Scientist: The target is a topoisomerase from Oscillospiraceae: MIDRRYNSGEQFVMYSKEEIEAARNTDMVRFLEQHEGFSFKSSDGWLICNEHDSLKINPDRYTWHWYSRNLFGKGAIDWLCKVNGYGFKDAVARLIMRGGEGI

The starting antibody Fv, numbered sequentially along each chain, is: VH: QVQLVQSGAEVKKPGASVKVSCKASGYFAPGLNYHWVRQAPGQGLEWMGYINPGRGKIKYNEKFKGKATMTSDTSASTAYMELSSLRSDDTAVYYCARGSLYEYAMAYWGQGTTVTVSS VL: DIVMTQSPSTLSASVGDRVTITCKASQSILNFVAWYQQKPGKAPKLLISDATNLQSGVPSRFSGSGSGTEFTLTISSLQPDDFATYFCQQDYITPLTFGQGTKLEIK

The two are predicted to dock like this:
Amino acid sequence: MIDRRYNSGEQFVMYSKEEIEAARNTDMVRFLEQHEGFSFKSSDGWLICNEHDSLKINPDRYTWHWYSRNLFGKGAIDWLCKVNGYGFKDAVARLIMRGGEGI
Amino acid sequence: QVQLVQSGAEVKKPGASVKVSCKASGYFAPGLNYHWVRQAPGQGLEWMGYINPGRGKIKYNEKFKGKATMTSDTSASTAYMELSSLRSDDTAVYYCARGSLYEYAMAYWGQGTTVTVSS
Amino acid sequence: DIVMTQSPSTLSASVGDRVTITCKASQSILNFVAWYQQKPGKAPKLLISDATNLQSGVPSRFSGSGSGTEFTLTISSLQPDDFATYFCQQDYITPLTFGQGTKLEIK
């Protein structure tokens, strides 16, 4: 197994299975609390963002829909890509960086 | 590639219990959801729930709460589902299934475990 | 729970035919639909995720379309290996639910 990482300015990045898994295992609610400063409440079987009432997350903290912006996705990687404009490699890097440990 | 290998067929009497295992070959990936899906003879597919071993999170289909108990053992790379108080209408094939690192949909399936409840 | 209704329940077709299977959701599920193929005695095989995303190793004659509440699986030129039962599945919210299945048979 070749383990190459995007973590020290190297010219290309190939994440390990463990690193990709960790990024995908990020809890959507905790991620959004830390990354965006959002808070959530349960309503009608969904988690609804207090700061943006058109943003909802399914009860499994997995699929999300921001219907006023017509954006939706699965997990934190997709959020970083679709909402914050990250590429996949940069989204994974953001989620596995030391600053992402609280997620 | 990942393979999910399930325990063998079981024949049980009403009132008994059965525990089905689902062992991942290669990388177990405890941060992914391990789903259980049943299929009664000649019928469609029915989602029973999932376990996420890494988060310690379990979600049951309400229909199967009290019937099914999902557990895992990361050191054995194995997910389990126990069915209690078996009835004849619990006769079915039980599948475990999981996404891949890049796909949330159920990309990998075990071969299925036939549980027969009779007499 | 979200009800997924497939049509037709049984479809007879010949090798070379274009086949379309439809799945309707009881409410909008955006594009969170998967399609599975199942042959007798075998586990289901994932063909398509997120309505249109063809899985690795699945022949290009399979395609998916739709959004919201209506989705289709199309086989552009039916091959002998394609005679099987097909299920749609919503991946929007738990409980995850499958359509009742479409059995594709040799005419």
């Amino acid at each position: 197994m070749i383990d190459r990482r995007y973590n020290s300015g190297e010219q290309f990045v190939m994440y390990s299975k463990e690193e990709i898994e960790a990024a995908r295992n990020t809890d959507m609610v905790r991620f959004l609390e830390q990354h965006e400063g959002f808070s959530f409440k349960s309503s009608d079987g969904w988690l609804i963002c207090n700061e943006h009432d058109s943003l909802k997350i399914n009860p499994d903290r997995y699929t999300w829909h921001w219907y006023s912006r017509n954006l939706f996705g699965k997990g934190a990687i997709d959020w970083l890509c679709k909402v914050n404009g990250y590429g996949f490699k940069d989204a994974v890097a953001r989620l596995i960086m030391r600053g992402g440990e609280g997620i | 590639q990942v393979q999910l290998v399930q325990s063998g067929a079981e024949v049980k009497k009403p009132g008994a219990s059965v525990k089905v295992s689902c062992k991942a070959s290669g990388y177990f990936a405890p941060g992914l959801n391990y789903h259980w899906v049943r299929q009664a003879p000649g019928q469609g597919l029915e989602w029973m729930g999932y376990i996420n071993p890494g988060r310690g999170k379990i979600k049951y289909n309400e229909k199967f709460k009290g019937k099914a108990t999902m557990t895992s053992d990361t050191s054995a790379s194995t997910a389990y589902m126990e069915l209690s108080s078996l009835r004849s209408d619990d006769t079915a094939v039980y599948y475990c299934a999981r996404g891949s690192l890049y796909e949330y949909a159920m990309a990998y399936w075990g071969q299925g475990t036939t549980v027969t409840v009779s007499s | 729970d979200i009800v997924m209704t497939q049509s037709p329940s049984t479809l007879s077709a010949s090798v070379g035919d274009r086949v379309t299977i439809t799945c309707k959701a009881s409410q909008s599920i955006l594009n969170f639909v998967a399609w599975y193929q199942q042959k007798p005695g075998k586990a289901p095989k994932l063909l398509i995720s997120d309505a249109t995303n063809l899985q690795s190793g699945v022949p290009s004659r399979f395609s998916g379309s739709g959004s919201g509440t209506e989705f289709t699986l199309t086989i552009s030129s039916l091959q002998p290996d394609d005679f099987a039962t097909y299920f749609c599945q919503q991946d929007y919210i738990t409980p995850l639910t499958f359509g009742q299945g479409t059995k594709l048979e040799i005419k």

All structures and binding outcomes here are computed, not measured.

What does light Asp50Glu do?

Colleague: It comes out far behind the starting design, our reference, in the prediction. Light Asp50, in CDR-L2, forms a salt bridge with target Lys74, whereas glutamate finds no stable partner. The charge is unchanged, so the extra length probably misplaces the carboxylate.

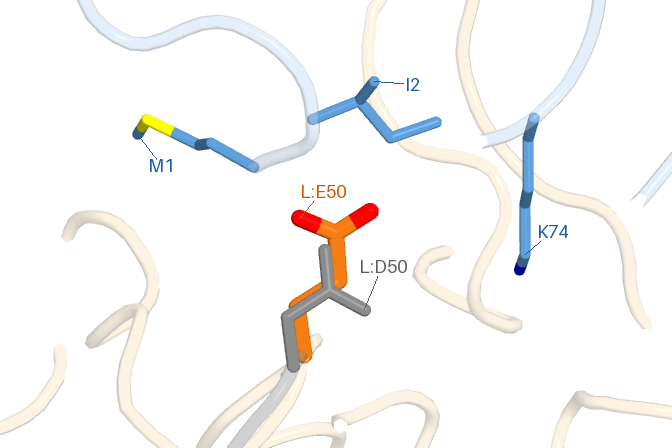
Light Asp50Glu near target Lys74, with the old side chain gray, the new one orange and target residues blue. These views use one predicted model apiece and draw its polar contacts as dashes; the text follows the consensus of the predictions, so the two can differ.

Scientist: And heavy Tyr27Glu, in CDR-H1?

Colleague: The prediction puts it far behind. The tyrosine lies against Lys17, Glu18 and Glu21 on a target helix and hydrogen-bonds to Glu21, while glutamate only grazes Lys17. It likely suffers both from losing the broad ring and from bringing negative charge near two acidic residues.

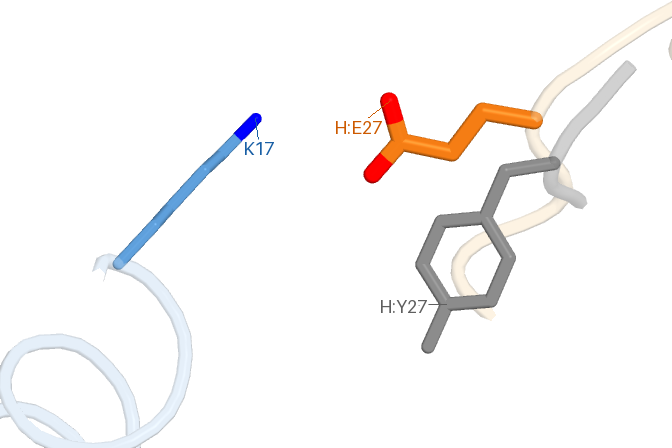
Heavy Tyr27Glu beside target Lys17, with the old binder superimposed on the new pose.

Scientist: What about heavy Gly54Ala/light Ile93Val?

Colleague: That candidate comes out ahead in the prediction and becomes the reference. In CDR-H2, alanine brushes target Asn25, where glycine has no lasting contact. In CDR-L3, the smaller valine keeps isoleucine's hydrophobic contact with target Trp46 and meets target Asn58 instead of Pro59. Nearby, heavy Tyr50 and Lys57 gain hydrogen bonds to the target backbone. The mutations arrive together, so neither can take the credit alone.

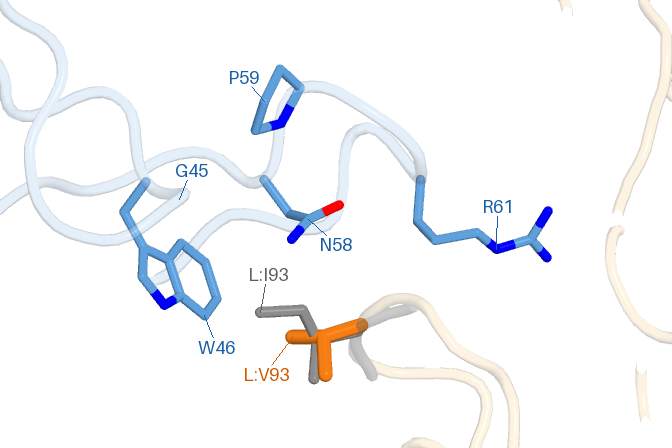
Light Ile93Val with target Trp46, Asn58 and Pro59.

Scientist: How does heavy Asn33Asp fare?

Colleague: It moves ahead in the prediction and is carried forward. Asparagine at this CDR-H1 position hardly meets target Arg61, but aspartate forms a salt bridge with it. The likely benefit is a complementary charge with almost no change in shape. Heavy Leu32 also settles against target Arg24.

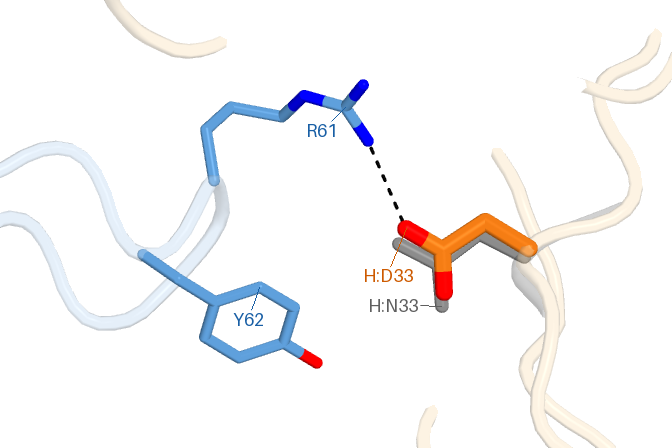
Heavy Asn33Asp with target Arg61 and Tyr62.

Scientist: And nearby, heavy His35Ile?

Colleague: This falls far behind the reference in the prediction. Both side chains only skim target Arg61, so the direct contact doesn't explain it. Farther along the loop, heavy Tyr27 loses its hold on target Glu18 and Glu21, which suggests that the branched, nonpolar isoleucine disturbs how CDR-H1 sits.

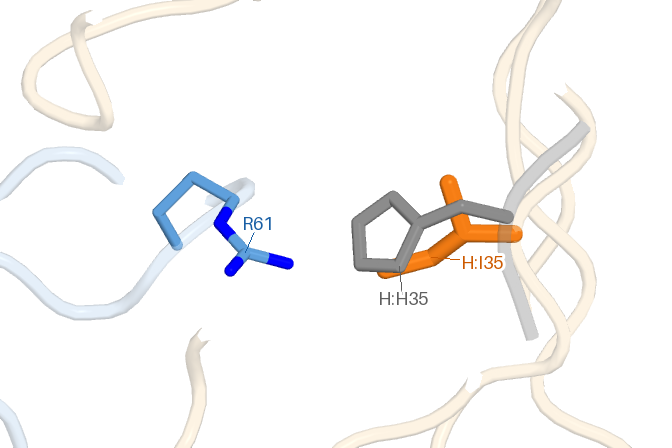
Heavy His35Ile beside target Arg61.

Scientist: What happens with light Thr52Lys?

Colleague: It comes out about level in the prediction, and threonine stays. Neither residue at this CDR-L2 position engages the target steadily, so the added charge seems to have nothing to act on.

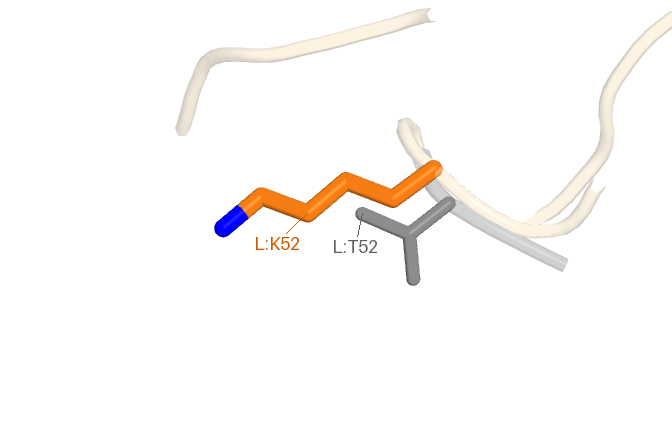
Light Thr52Lys, with no target residue close enough to draw.

Scientist: What about light Leu96Lys, in CDR-L3?

Colleague: The prediction leaves it far behind. Leucine rests against target Arg61, and lysine would plausibly put one positive charge against another. The mutant complex can't be placed reliably, though, so its contacts are unknown and that explanation is tentative.

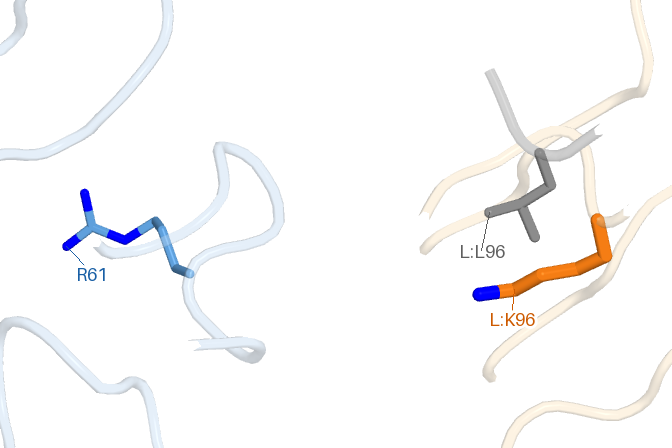
Light Leu96Lys beside target Arg61.

Scientist: And light Tyr92Ala, in the same loop?

Colleague: That candidate also lands far behind in the prediction. Tyrosine lies against target Trp46 and Thr63, and its backbone hydrogen-bonds to Thr63. Alanine preserves the backbone bond but loses the packing, which points to the ring's surface as the valuable part.

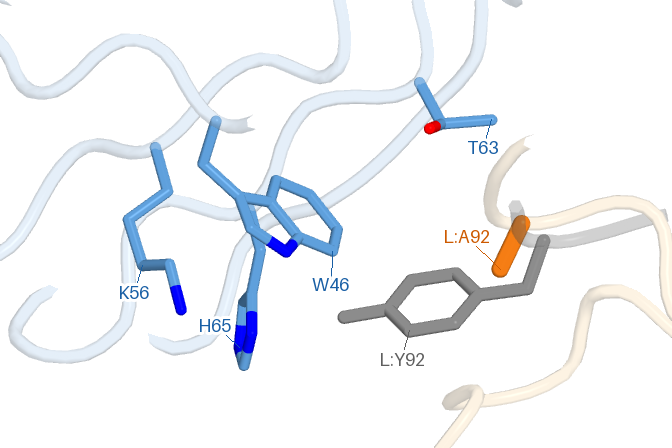
Light Tyr92Ala among target Trp46, Lys56, Thr63 and His65.

Scientist: How does light Leu54Phe compare?

Colleague: It roughly ties with the reference in the prediction and isn't kept. Neither side chain makes lasting contact from this part of CDR-L2. Across the interface, heavy Arg55 loses hydrogen bonds to the target backbone and heavy Lys57 gains contact with target Asp60, with no evident net effect.

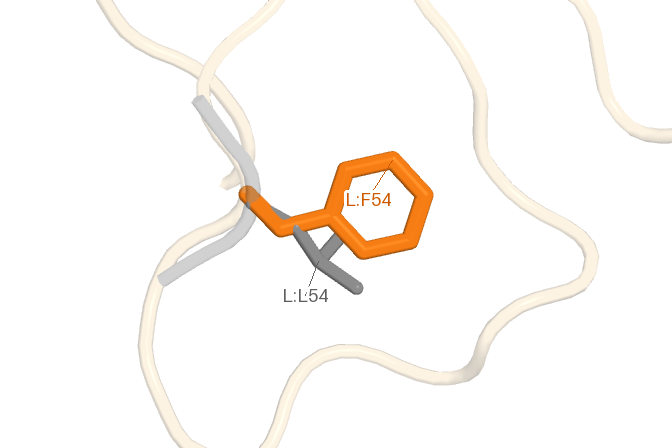
Light Leu54Phe, with no target residue near enough to show.

Scientist: What does light Leu96Phe give?

Colleague: It comes out behind in the prediction. Phenylalanine leans on target Tyr62 in place of leucine's partner, Arg61. Its neighbours lose contacts: light Asp91 its backbone bond to target Lys74, light Tyr92 its packing with target Thr63, and light Thr94 its packing with target Asp60. The larger ring may be nudging CDR-L3 out of position.

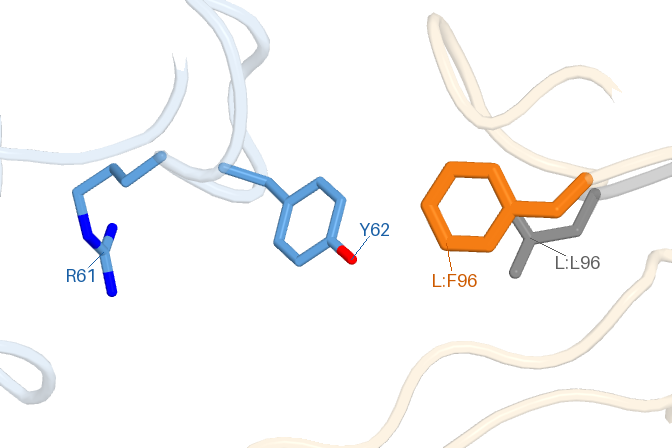
Light Leu96Phe with target Arg61 and Tyr62.

Scientist: And light Ser56Glu?

Colleague: The prediction is essentially unchanged, so the reference stands. Serine and glutamate both lack a steady target partner, and this end of CDR-L2 appears to tolerate the extra charge.

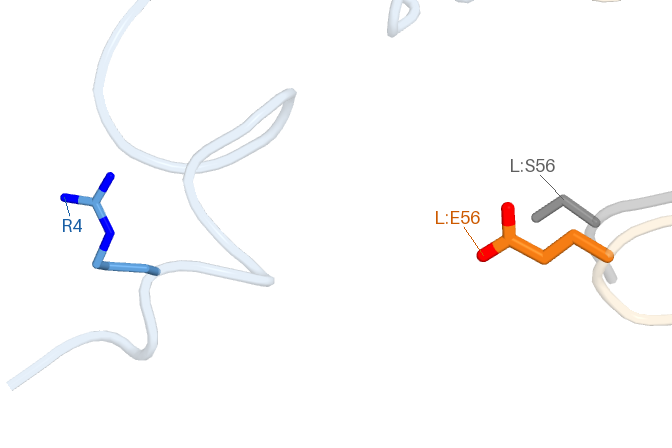
Light Ser56Glu with target Arg4.

Scientist: What about heavy His35Tyr?

Colleague: It runs about even in the prediction, and histidine stays. Tyrosine turns a glancing contact with target Arg61 into packing and a hydrogen bond. However, heavy Leu32 loses target Arg24 and heavy Arg55 loses its bond to the backbone of target Thr26, perhaps cancelling the gain. Set beside isoleucine, this suggests the position suits a ring that can hydrogen-bond.

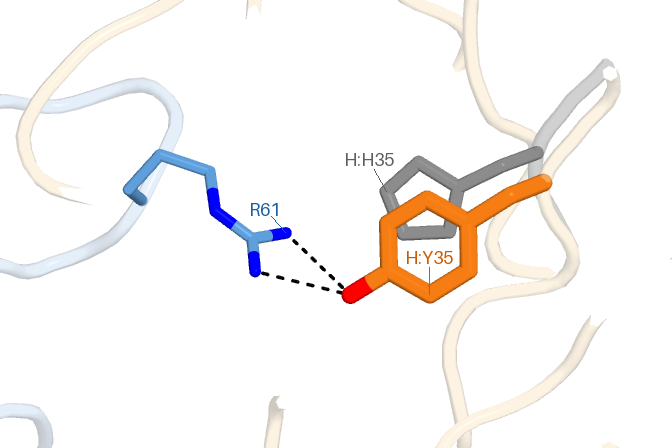
Heavy His35Tyr beside target Arg61.

Scientist: How does heavy Gly99Glu do, in CDR-H3?

Colleague: It comes out ahead in the prediction and becomes the reference. Glycine has no stable target contact, whereas glutamate lies along target Arg24 and forms salt bridges with both Arg24 and Arg61. Heavy His35, Tyr50 and Tyr104 also gain contacts with target Arg61. An acid between two arginines plausibly offsets their charge and helps hold them for neighbouring residues.

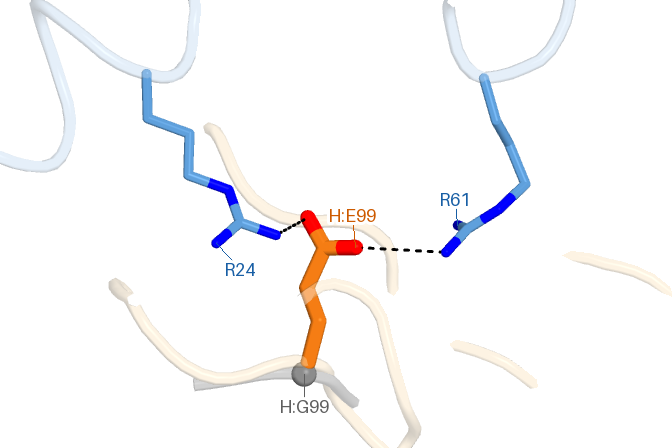
Heavy Gly99Glu with target Arg24 and Arg61.

Scientist: And heavy Gly31Tyr, in CDR-H1?

Colleague: This one drops behind in the prediction. Tyrosine retains glycine's backbone hydrogen bond to target Glu21 and adds packing against target Glu21 and Asn25, so the contacts don't account for the result. Glycine may allow a backbone shape that tyrosine strains.

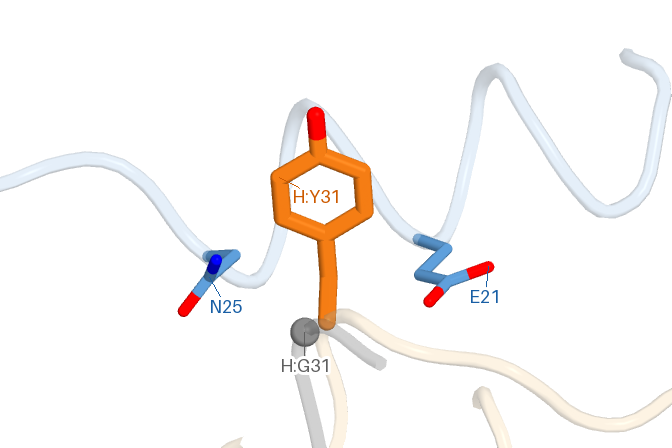
Heavy Gly31Tyr with target Glu21 and Asn25.

Scientist: What does light Leu96Phe do with heavy Glu99 present?

Colleague: Again the prediction places it behind. Here leucine only brushes target Arg61 and phenylalanine presses against it, but light Asp91 loses its salt bridge to that arginine and its packing with target Lys74. Light Thr94 again loses packing with target Asp60. In both backgrounds, the extra bulk seems to come at its neighbours' expense.

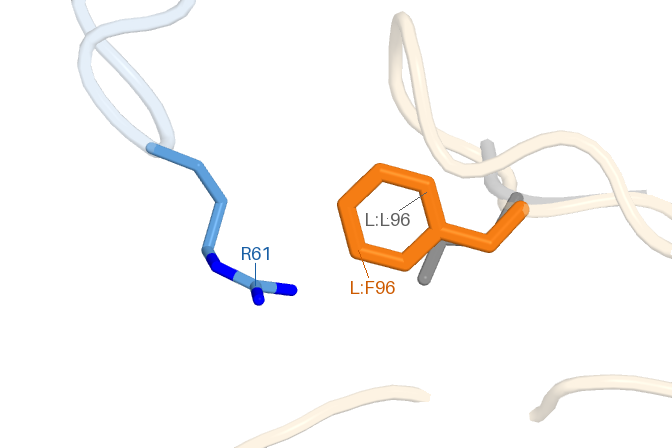
Light Leu96Phe beside target Arg61.

Scientist: Which design is best overall?

Colleague: The one carrying heavy Asn33Asp/Gly54Ala/Gly99Glu and light Ile93Val, which comes out far ahead of the start in the prediction, with a confidently modelled interface. Its sequence is: VH: QVQLVQSGAEVKKPGASVKVSCKASGYFAPGLDYHWVRQAPGQGLEWMGYINPARGKIKYNEKFKGKATMTSDTSASTAYMELSSLRSDDTAVYYCARESLYEYAMAYWGQGTTVTVSS VL: DIVMTQSPSTLSASVGDRVTITCKASQSILNFVAWYQQKPGKAPKLLISDATNLQSGVPSRFSGSGSGTEFTLTISSLQPDDFATYFCQQDYVTPLTFGQGTKLEIK

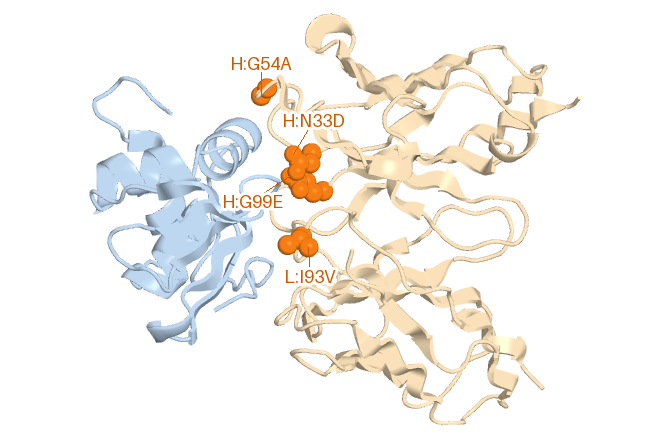
The whole final complex, with the target pale blue, the binder pale orange and side chains that differ from the start as orange spheres.

Scientist: So what does this target want from a binder?

Colleague: The predictions favor well-placed acids facing its basic residues: heavy Asp33 at target Arg61, heavy Glu99 between target Arg24 and Arg61, and light Asp91 at target Arg61 and Lys74. Target Asp60 takes the opposite charge, from heavy Lys57 and Lys59.

They also favor aromatic surface, with heavy Tyr27 along the target helix and light Tyr92 against target Trp46. Heavy Tyr102 and Tyr104 and light Phe32 supply further packing in the model, though no mutation tests them.

Fit matters too. The predictions prefer glycine at heavy 31, histidine or tyrosine at heavy 35, and leucine at light 96. They prefer aspartate to glutamate at light 50, although its salt bridge is absent from the final model. Mutations at light 52, 54 and 56 offer little. Avoid stripping the contacting tyrosines, putting positive charge or extra bulk at light 96, or assuming that more contacts mean stronger predicted binding.